A proline sits in a loop of our target, with a histidine and a pair of lysines just before it and a helix starting just after. The target is a DUF3135 domain-containing protein from Idiomarinaceae, and against this loop lies a 68-residue minibinder with two helices.

Here is the target: MNQPYYPVRNRRPQRERKPKPENLSYFEQAFSCLKQAPERIEILRENLAHYQQKKHLPKSAKAAITRFEYLLAVTEDPEEMERRVMEDSYEGRKFRQMPLLLKGLCPE

And here is the starting binder: GPPPSELFSPEVMAQARADYRESKRWIAEYKRKRAAGTISAEEEQDLSELEDFARDLEEHLHLRPIVQ

Predicted complex (target, then binder):
Amino acid sequence: MNQPYYPVRNRRPQRERKPKPENLSYFEQAFSCLKQAPERIEILRENLAHYQQKKHLPKSAKAAITRFEYLLAVTEDPEEMERRVMEDSYEGRKFRQMPLLLKGLCPE
Amino acid sequence: GPPPSELFSPEVMAQARADYRESKRWIAEYKRKRAAGTISAEEEQDLSELEDFARDLEEHLHLRPIVQ
């Protein structure tokens, strides 16, 4: 047994299961729905097109819209999109400033 | 269903509330200009876009309407 490095400290004993709802559950739920039915990416495109046409929104919302524009130009993979949007970083936080872009991804 | 705060992070809600308040301030200013007869056609479009945006925030993020 050759593990010359420390084992993963306290490999979490948690079972694979749906993450608990938390403060970020809205975005996680939206991406979960998108992963289950990838054709719903068209809903995201429609939301993006709708808000892109509005010229007089708050700057934070406009910045997020621009970031989603770029994101959709570089990937259509829901896993990659979720990873980028949910990143615990400045860029992830910027994506999350316009939650309305994800409306309708989950069925009512 | 769960309360809105359980569905959205504090960061998301704080930003949404800030955007909503900013939008409501602009809406109120444009409505004052309309009442005074000084609103331009471009400002009418701005007002329409802001009202739609604020309504979307109320409906989808469950923000309470601000009465001013």
């Amino acid at each position: 047994m050759n593990q010359p490095y420390y084992p993963v400290r306290n490999r979490r004993p948690q079972r694979e299961r749906k993450p608990k709802p938390e403060n970020l559950s809205y975005f996680e739920q939206a991406f979960s729905c998108l992963k289950q039915a990838p054709e719903r990416i068209e809903i995201l495109r429609e939301n993006l097109a709708h808000y892109q046409q509005k010229k007089h929104l708050p700057k934070s919302a406009k910045a997020a819209i621009t970031r989603f524009e770029y994101l959709l130009a570089v990937t259509e993979d829901p896993e990659e999109m979720e990873r980028r949007v949910m990143e615990d970083s400045y860029e992830g936080r910027k994506f999350r400033q316009m939650p309305l872009l994800l409306k309708g991804l989950c069925p009512e | 269903g769960p309360p809105p705060s359980e569905l959205f992070s504090p960061e998301v809600m704080a930003q949404a509330r800030a955007d909503y308040r900013e939008s409501k301030r602009w809406i109120a200013e444009y409505k004052r200009k309309r009442a005074a007869g000084t609103i331009s056609a471009e400002e009418e479009q701005d007002l329409s876009e802001l009202e739609d945006f604020a309504r979307d925030l109320e409906e989808h993020l469950h923000l309470r309407p601000i009465v001013q």

Nothing here is measured: the structures are computed, and the effect of each change is inferred from the modelled interface. Every candidate is made from the best design so far, which we call the template.

Candidate 1 changes the binder's L to I at position 7, V to P at position 12 and E to D at position 22. L7 hydrogen-bonds through its backbone to target S25 and Y26, V12 rests on target F27, and E22 on target P58. Predicted binding is about the same, so the template stays. The binder shifts, its P12 still meets target F27, and positions 7 and 22 lose steady contact. New contacts elsewhere, such as binder L61 with target Y26, may compensate.

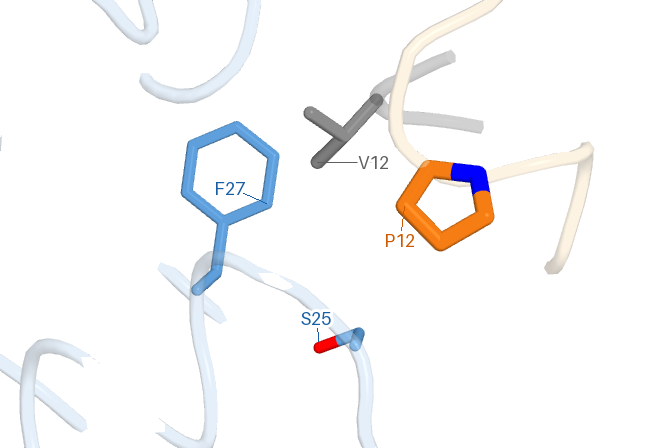
V to P at position 12 near target S25 and F27, with the old binder laid onto the new pose, the old side chain gray, the new one orange and target residues blue. Here and below, any dashes link polar atoms that lie close in one sampled model; the text goes by what most predictions agree on, which may be fewer bonds.

Candidate 2 takes P to M at position 10, E to L at position 11 and F to M at position 53. P10 grazes target N23, E11 lies against target R93, and F53 nestles among target L57, P58, A61, M98 and L100. Predicted binding is far weaker. The binder can no longer be placed reliably. Losing the ring from that hydrophobic patch is the likely cause, though the changes come together.

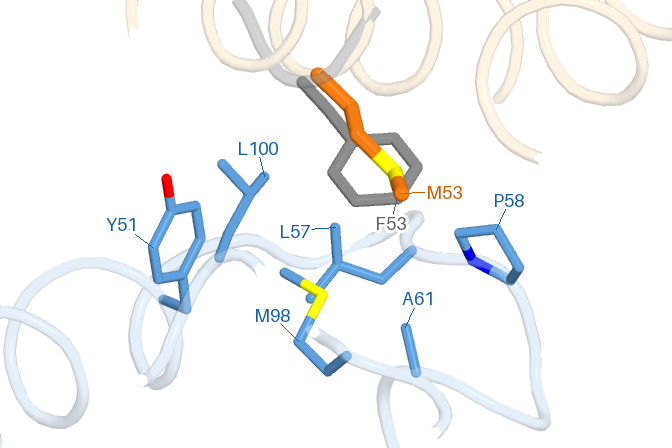
F to M at position 53, among target Y51, L57, P58, A61, M98 and L100.

In candidate 3 we have L to D at position 7, F to L at position 8 and L to H at position 50. L7 makes the backbone bonds we saw, F8 leans on target Y26, and L50 brushes target H56. Predicted binding hardly moves, and we keep the starting design. Binder D7 bonds to the backbone of target S25 and Y26, which suggests those bonds do not require leucine. Binder L8 reaches target Y26, F27 and P99, and the new histidine bonds to the backbone of target H56, for no net gain.

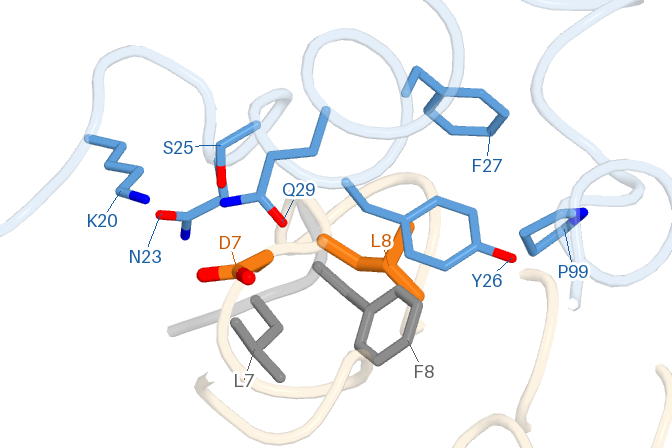
L to D at position 7 and F to L at position 8, near target S25, Y26, F27 and P99.

Candidate 4 pairs D to Y at position 19 with L to Q at position 57. On the binder's first helix, D19 touches target P58 and hydrogen-bonds to target S60; on its second, L57 touches target L100. The result is much weaker predicted binding, with no dependable pose. Tyrosine may be too bulky, or glutamine too polar beside a leucine.

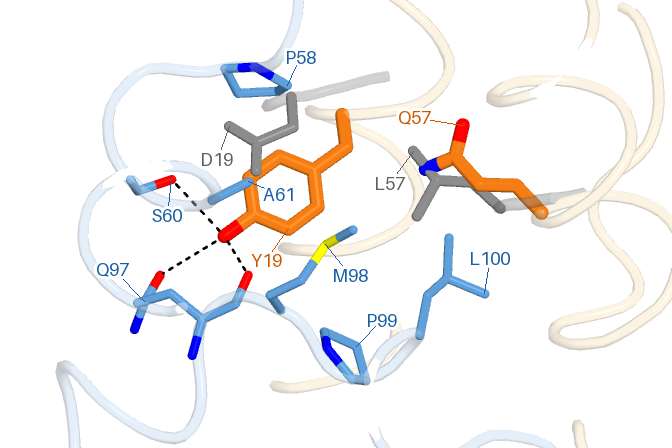
D to Y at position 19 and L to Q at position 57, with target P58, S60 and L100.

Candidate 5 has D to V at position 46 and F to Q at position 53. D46 hydrogen-bonds to target H56, while F53 occupies the hydrophobic patch. Predicted binding weakens sharply, and no trustworthy placement emerges. Both replacements of F53 now accompany a large loss, which points to the ring without isolating it.

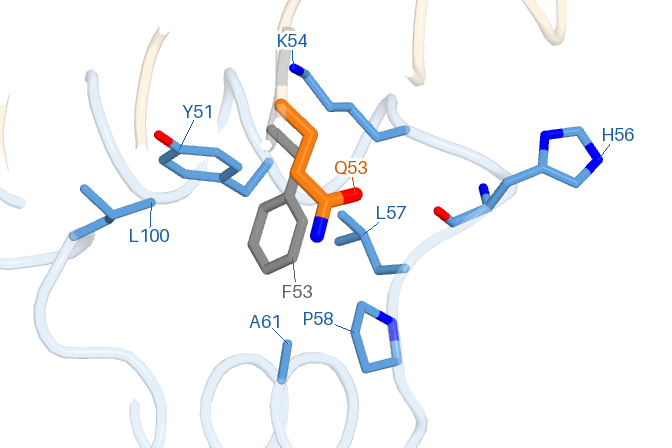
F to Q at position 53, facing target Y51, L57, P58, A61 and L100.

Candidate 6 changes D to S at position 52, where the aspartate forms a salt bridge with target K54. Predicted binding is stronger, and this becomes the template. The serine only skims target H50 and K54, while binder H60 gains a hydrogen bond to target Y26. An exposed salt bridge is often worth little, and releasing this one may let the second helix settle better.

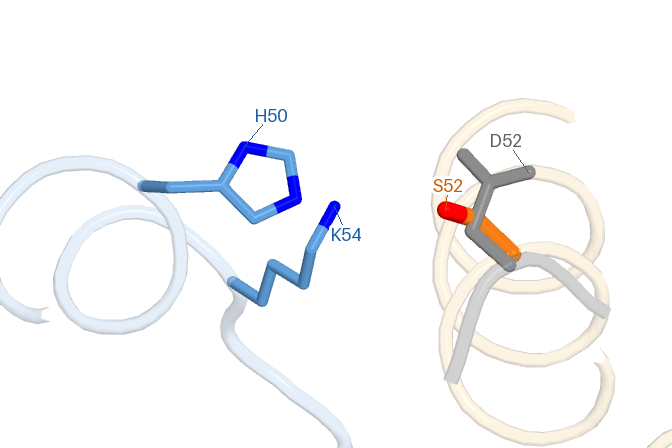
D to S at position 52, beside target H50 and K54.

Candidate 7 changes E to R at position 49. The glutamate lies along target K54 and bonds to the backbone of target K55. This time predicted binding is weaker. The arginine stays against target K54 but bonds to the backbone of target Q53, and binder F53 loses touch with target A61. A positive charge probably sits poorly beside two lysines.

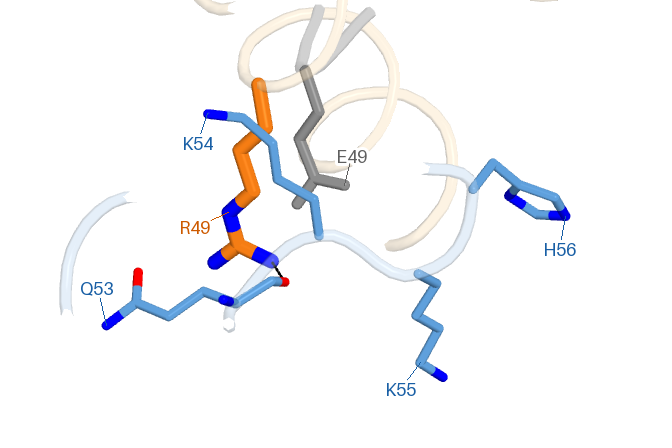
E to R at position 49, along target Q53, K54, K55 and H56.

Candidate 8 changes W to M at position 26, where the tryptophan reaches from the first helix across target H56, L57 and P58. Predicted binding comes out far weaker. Methionine manages just a glancing contact with target H56. It seems a slim, flexible chain cannot cover this loop as a broad ring does.

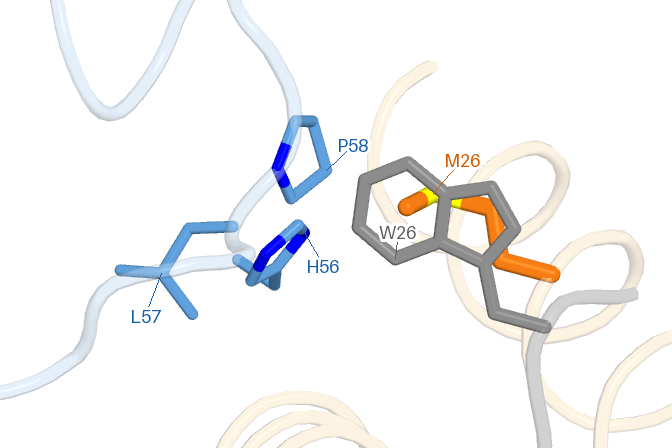
W to M at position 26, with target H56, L57 and P58.

Candidate 9 combines Q to I at position 15 with L to I at position 57. The glutamine hydrogen-bonds to target S60 and Q97, and the leucine meets target L100. We get much weaker predicted binding. Binder I15 touches target Q97 and P99 without those bonds, binder I57 scarcely reaches target L100, and binder D19 loses its bond to target S60. Either the broken polar network or the looser packing could be responsible.

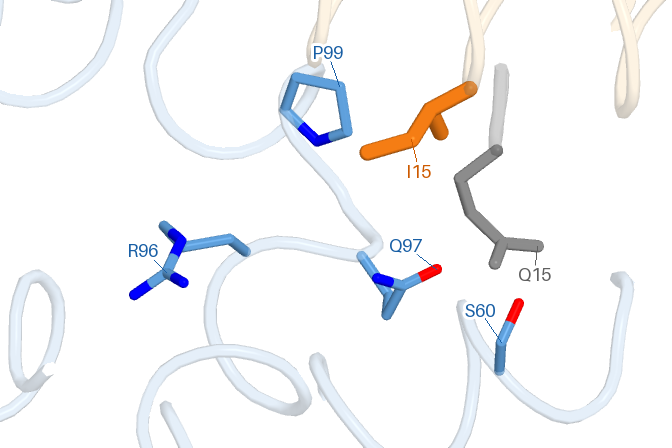
Q to I at position 15, near target S60, R96, Q97 and P99.

Candidate 10 makes D to N at position 19 and S to A at position 23. D19 engages target P58 and S60, and S23 lightly touches that same proline. Predicted binding is far weaker. Yet A23 still grazes the proline, and N19 keeps the old contacts and adds a bond to the backbone of target Q97. Some packing is lost elsewhere, including binder Q15 against target S60, but the contacts don't explain so large a drop. The aspartate's charge may matter.

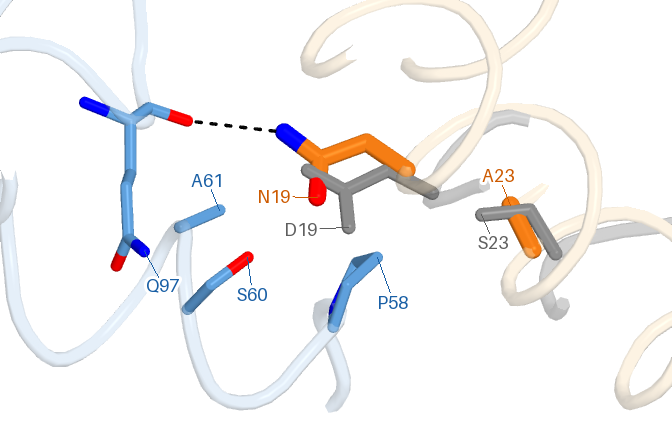
D to N at position 19 and S to A at position 23, with target P58, S60, A61 and Q97.

Candidate 11 carries P to E at position 10 and D to Y at position 56. P10 has no regular partner, whereas D56 bonds to target Y51, touches target L100 and forms a salt bridge with target K103. Predicted binding weakens greatly, and the pose is uncertain. The likelier cause is the tyrosine, which is bulky and cannot make that salt bridge.

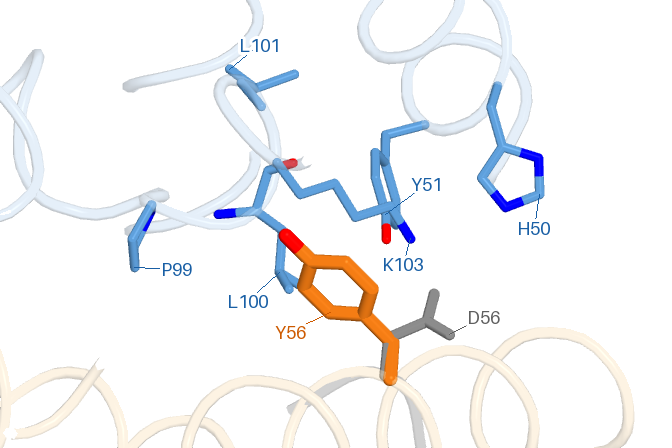
D to Y at position 56 near target H50, Y51, L100 and K103, with the variant laid onto the earlier design's pose.

Candidate 12 changes V to K at position 12, which in this template rests on target P99. The prediction is for far weaker binding. The lysine only brushes target S25, F27, M86 and R96, the binder shifts, and its L7 loses the backbone bond to target Y26. A long, charged chain apparently fits badly where a compact one sat.

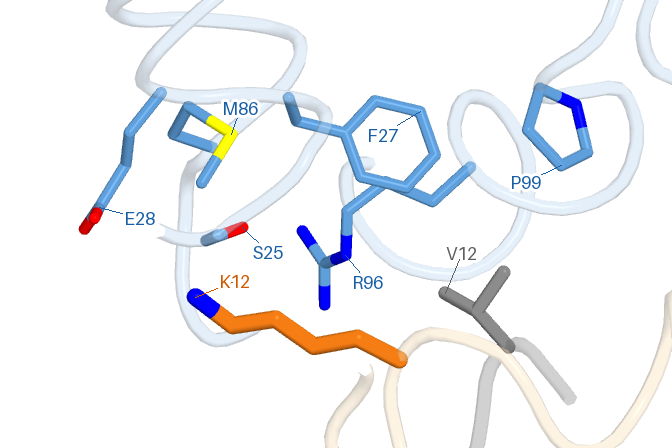
V to K at position 12, among target S25, F27, M86, R96 and P99.

Candidate 13 brings D to N at position 46 and E to G at position 49. D46 bonds to target H56, and E49 contacts target K54 and K55. Predicted binding grows stronger, so both changes join S52 in the template. N46 touches target H56 without the hydrogen bond, and G49 makes little contact. However, binder L50 now meets target L57, and binder S52 bonds to target K54. Removing a side chain may let the helix sit closer, though neither change is tested alone.

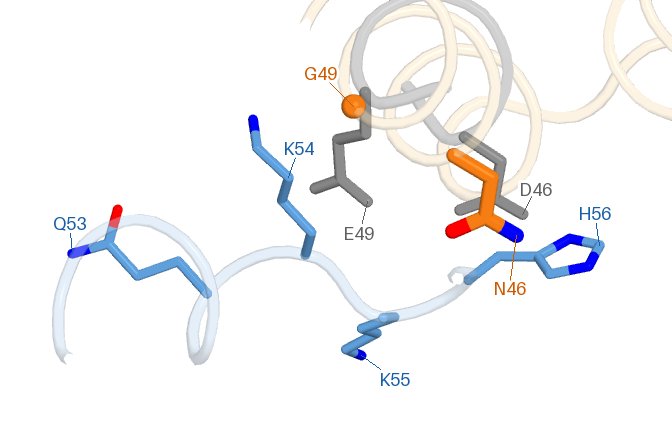
E to G at position 49 and D to N at position 46, along target Q53, K54, K55 and H56.

Candidate 14 changes L to Y at position 50, where the leucine sits against target H56 and L57. Predicted binding becomes much weaker. The tyrosine keeps those partners and adds target P58, but binder W26 and Y30 both lose hold of target H56. The large ring probably crowds out its own neighbours.

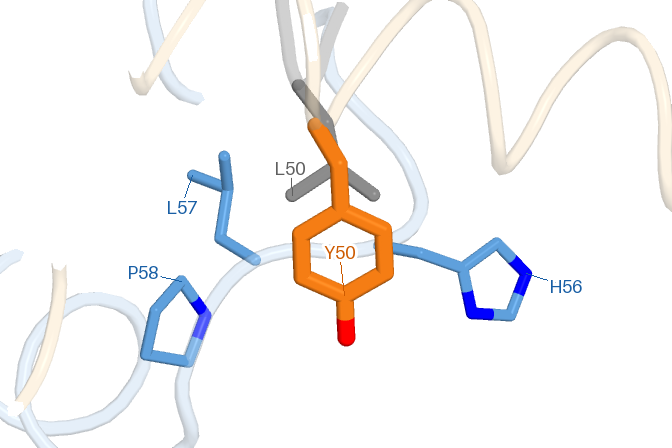
L to Y at position 50, with target H56, L57 and P58.

Candidate 15 changes L to F at position 50, replacing that same leucine beside target H56 and L57. Again, predicted binding is far weaker. Phenylalanine keeps the leucine's partners, yet binder W26 and Y30 lose target H56 as before. So ring bulk is a likelier problem than tyrosine's hydroxyl, which fits with the smaller histidine being tolerated in candidate 3.

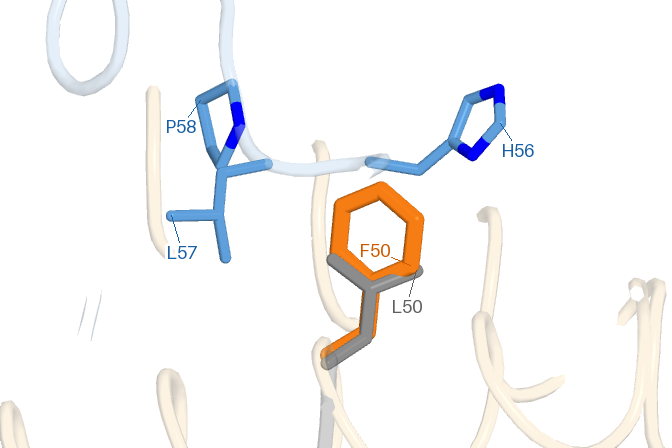
L to F at position 50, with target H56, L57 and P58.

Candidate 16 has P to G at position 2 and D to P at position 56. P2 makes no lasting contact, and D56 engages target Y51, L100 and K103. Much weaker predicted binding follows. Binder G2 remains free, and the new proline keeps only the contact with target L100. Lost polar bonds are a plausible cause, and proline may also strain the helix.

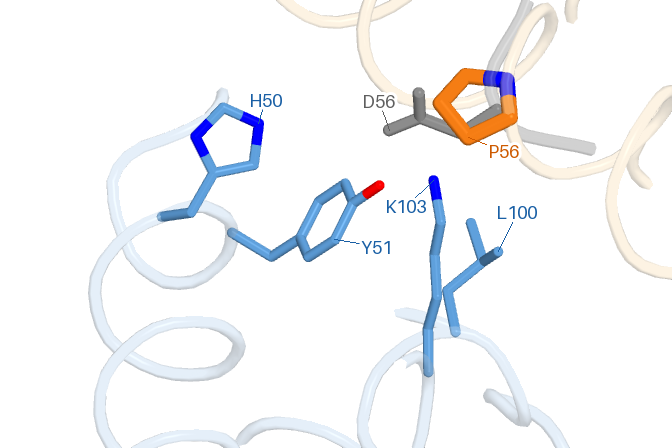
D to P at position 56, near target H50, Y51, L100 and K103.

Candidate 17 takes F to L at position 8, V to T at position 12 and E to D at position 29. F8 touches target Y26 and P99, V12 touches target P99, and E29 has no steady partner. Predicted binding is stronger, and all three changes are kept. L8 adds target F27, T12 stays on target P99, and D29 remains unengaged, while binder P4 gains target Y26. The leucine may fit more snugly, but it also appears in candidate 3 without a gain, so we cannot assign the credit.

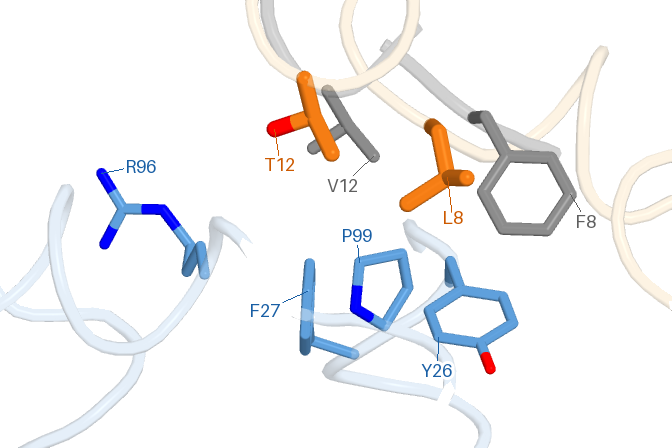
F to L at position 8 and V to T at position 12, with target Y26, F27, R96 and P99.

That candidate is the best overall, with far stronger predicted binding than the start and a confidently modelled interface. It carries L8, T12, D29, N46, G49 and S52.

Its sequence is: GPPPSELLSPETMAQARADYRESKRWIADYKRKRAAGTISAEEEQNLSGLESFARDLEEHLHLRPIVQ

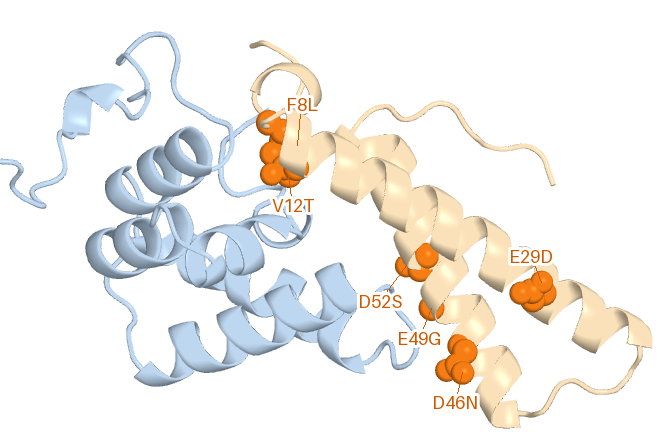
The whole final complex, with the target pale blue, the binder pale orange and the side chains that differ from the start as orange spheres.

So what does this target want from a binder? The predictions favor aromatic rings at binder positions 26 and 53: tryptophan across target H56, L57 and P58, and phenylalanine in the hydrophobic patch that runs to target L100. Binder leucines at 50 and 57 complete that packing, and binder Y30 bonds to target H56. They also favor keeping the polar partners, although most of that evidence comes from combined changes: binder Q15 and D19 for target S60, and binder D56 for target H50, Y51 and K103. Around target Y26, F27 and P99, the favored design uses its backbone at position 7, a leucine at 8, a compact residue at 12 and a histidine at 60.

Beside target K54, the predictions prefer small, uncharged residues at binder positions 49 and 52, even at the cost of a salt bridge. They argue against arginine at 49, lysine at 12 and methionine at 26, and against tyrosine or phenylalanine at 50, where a large ring appears to cost its neighbours their contacts.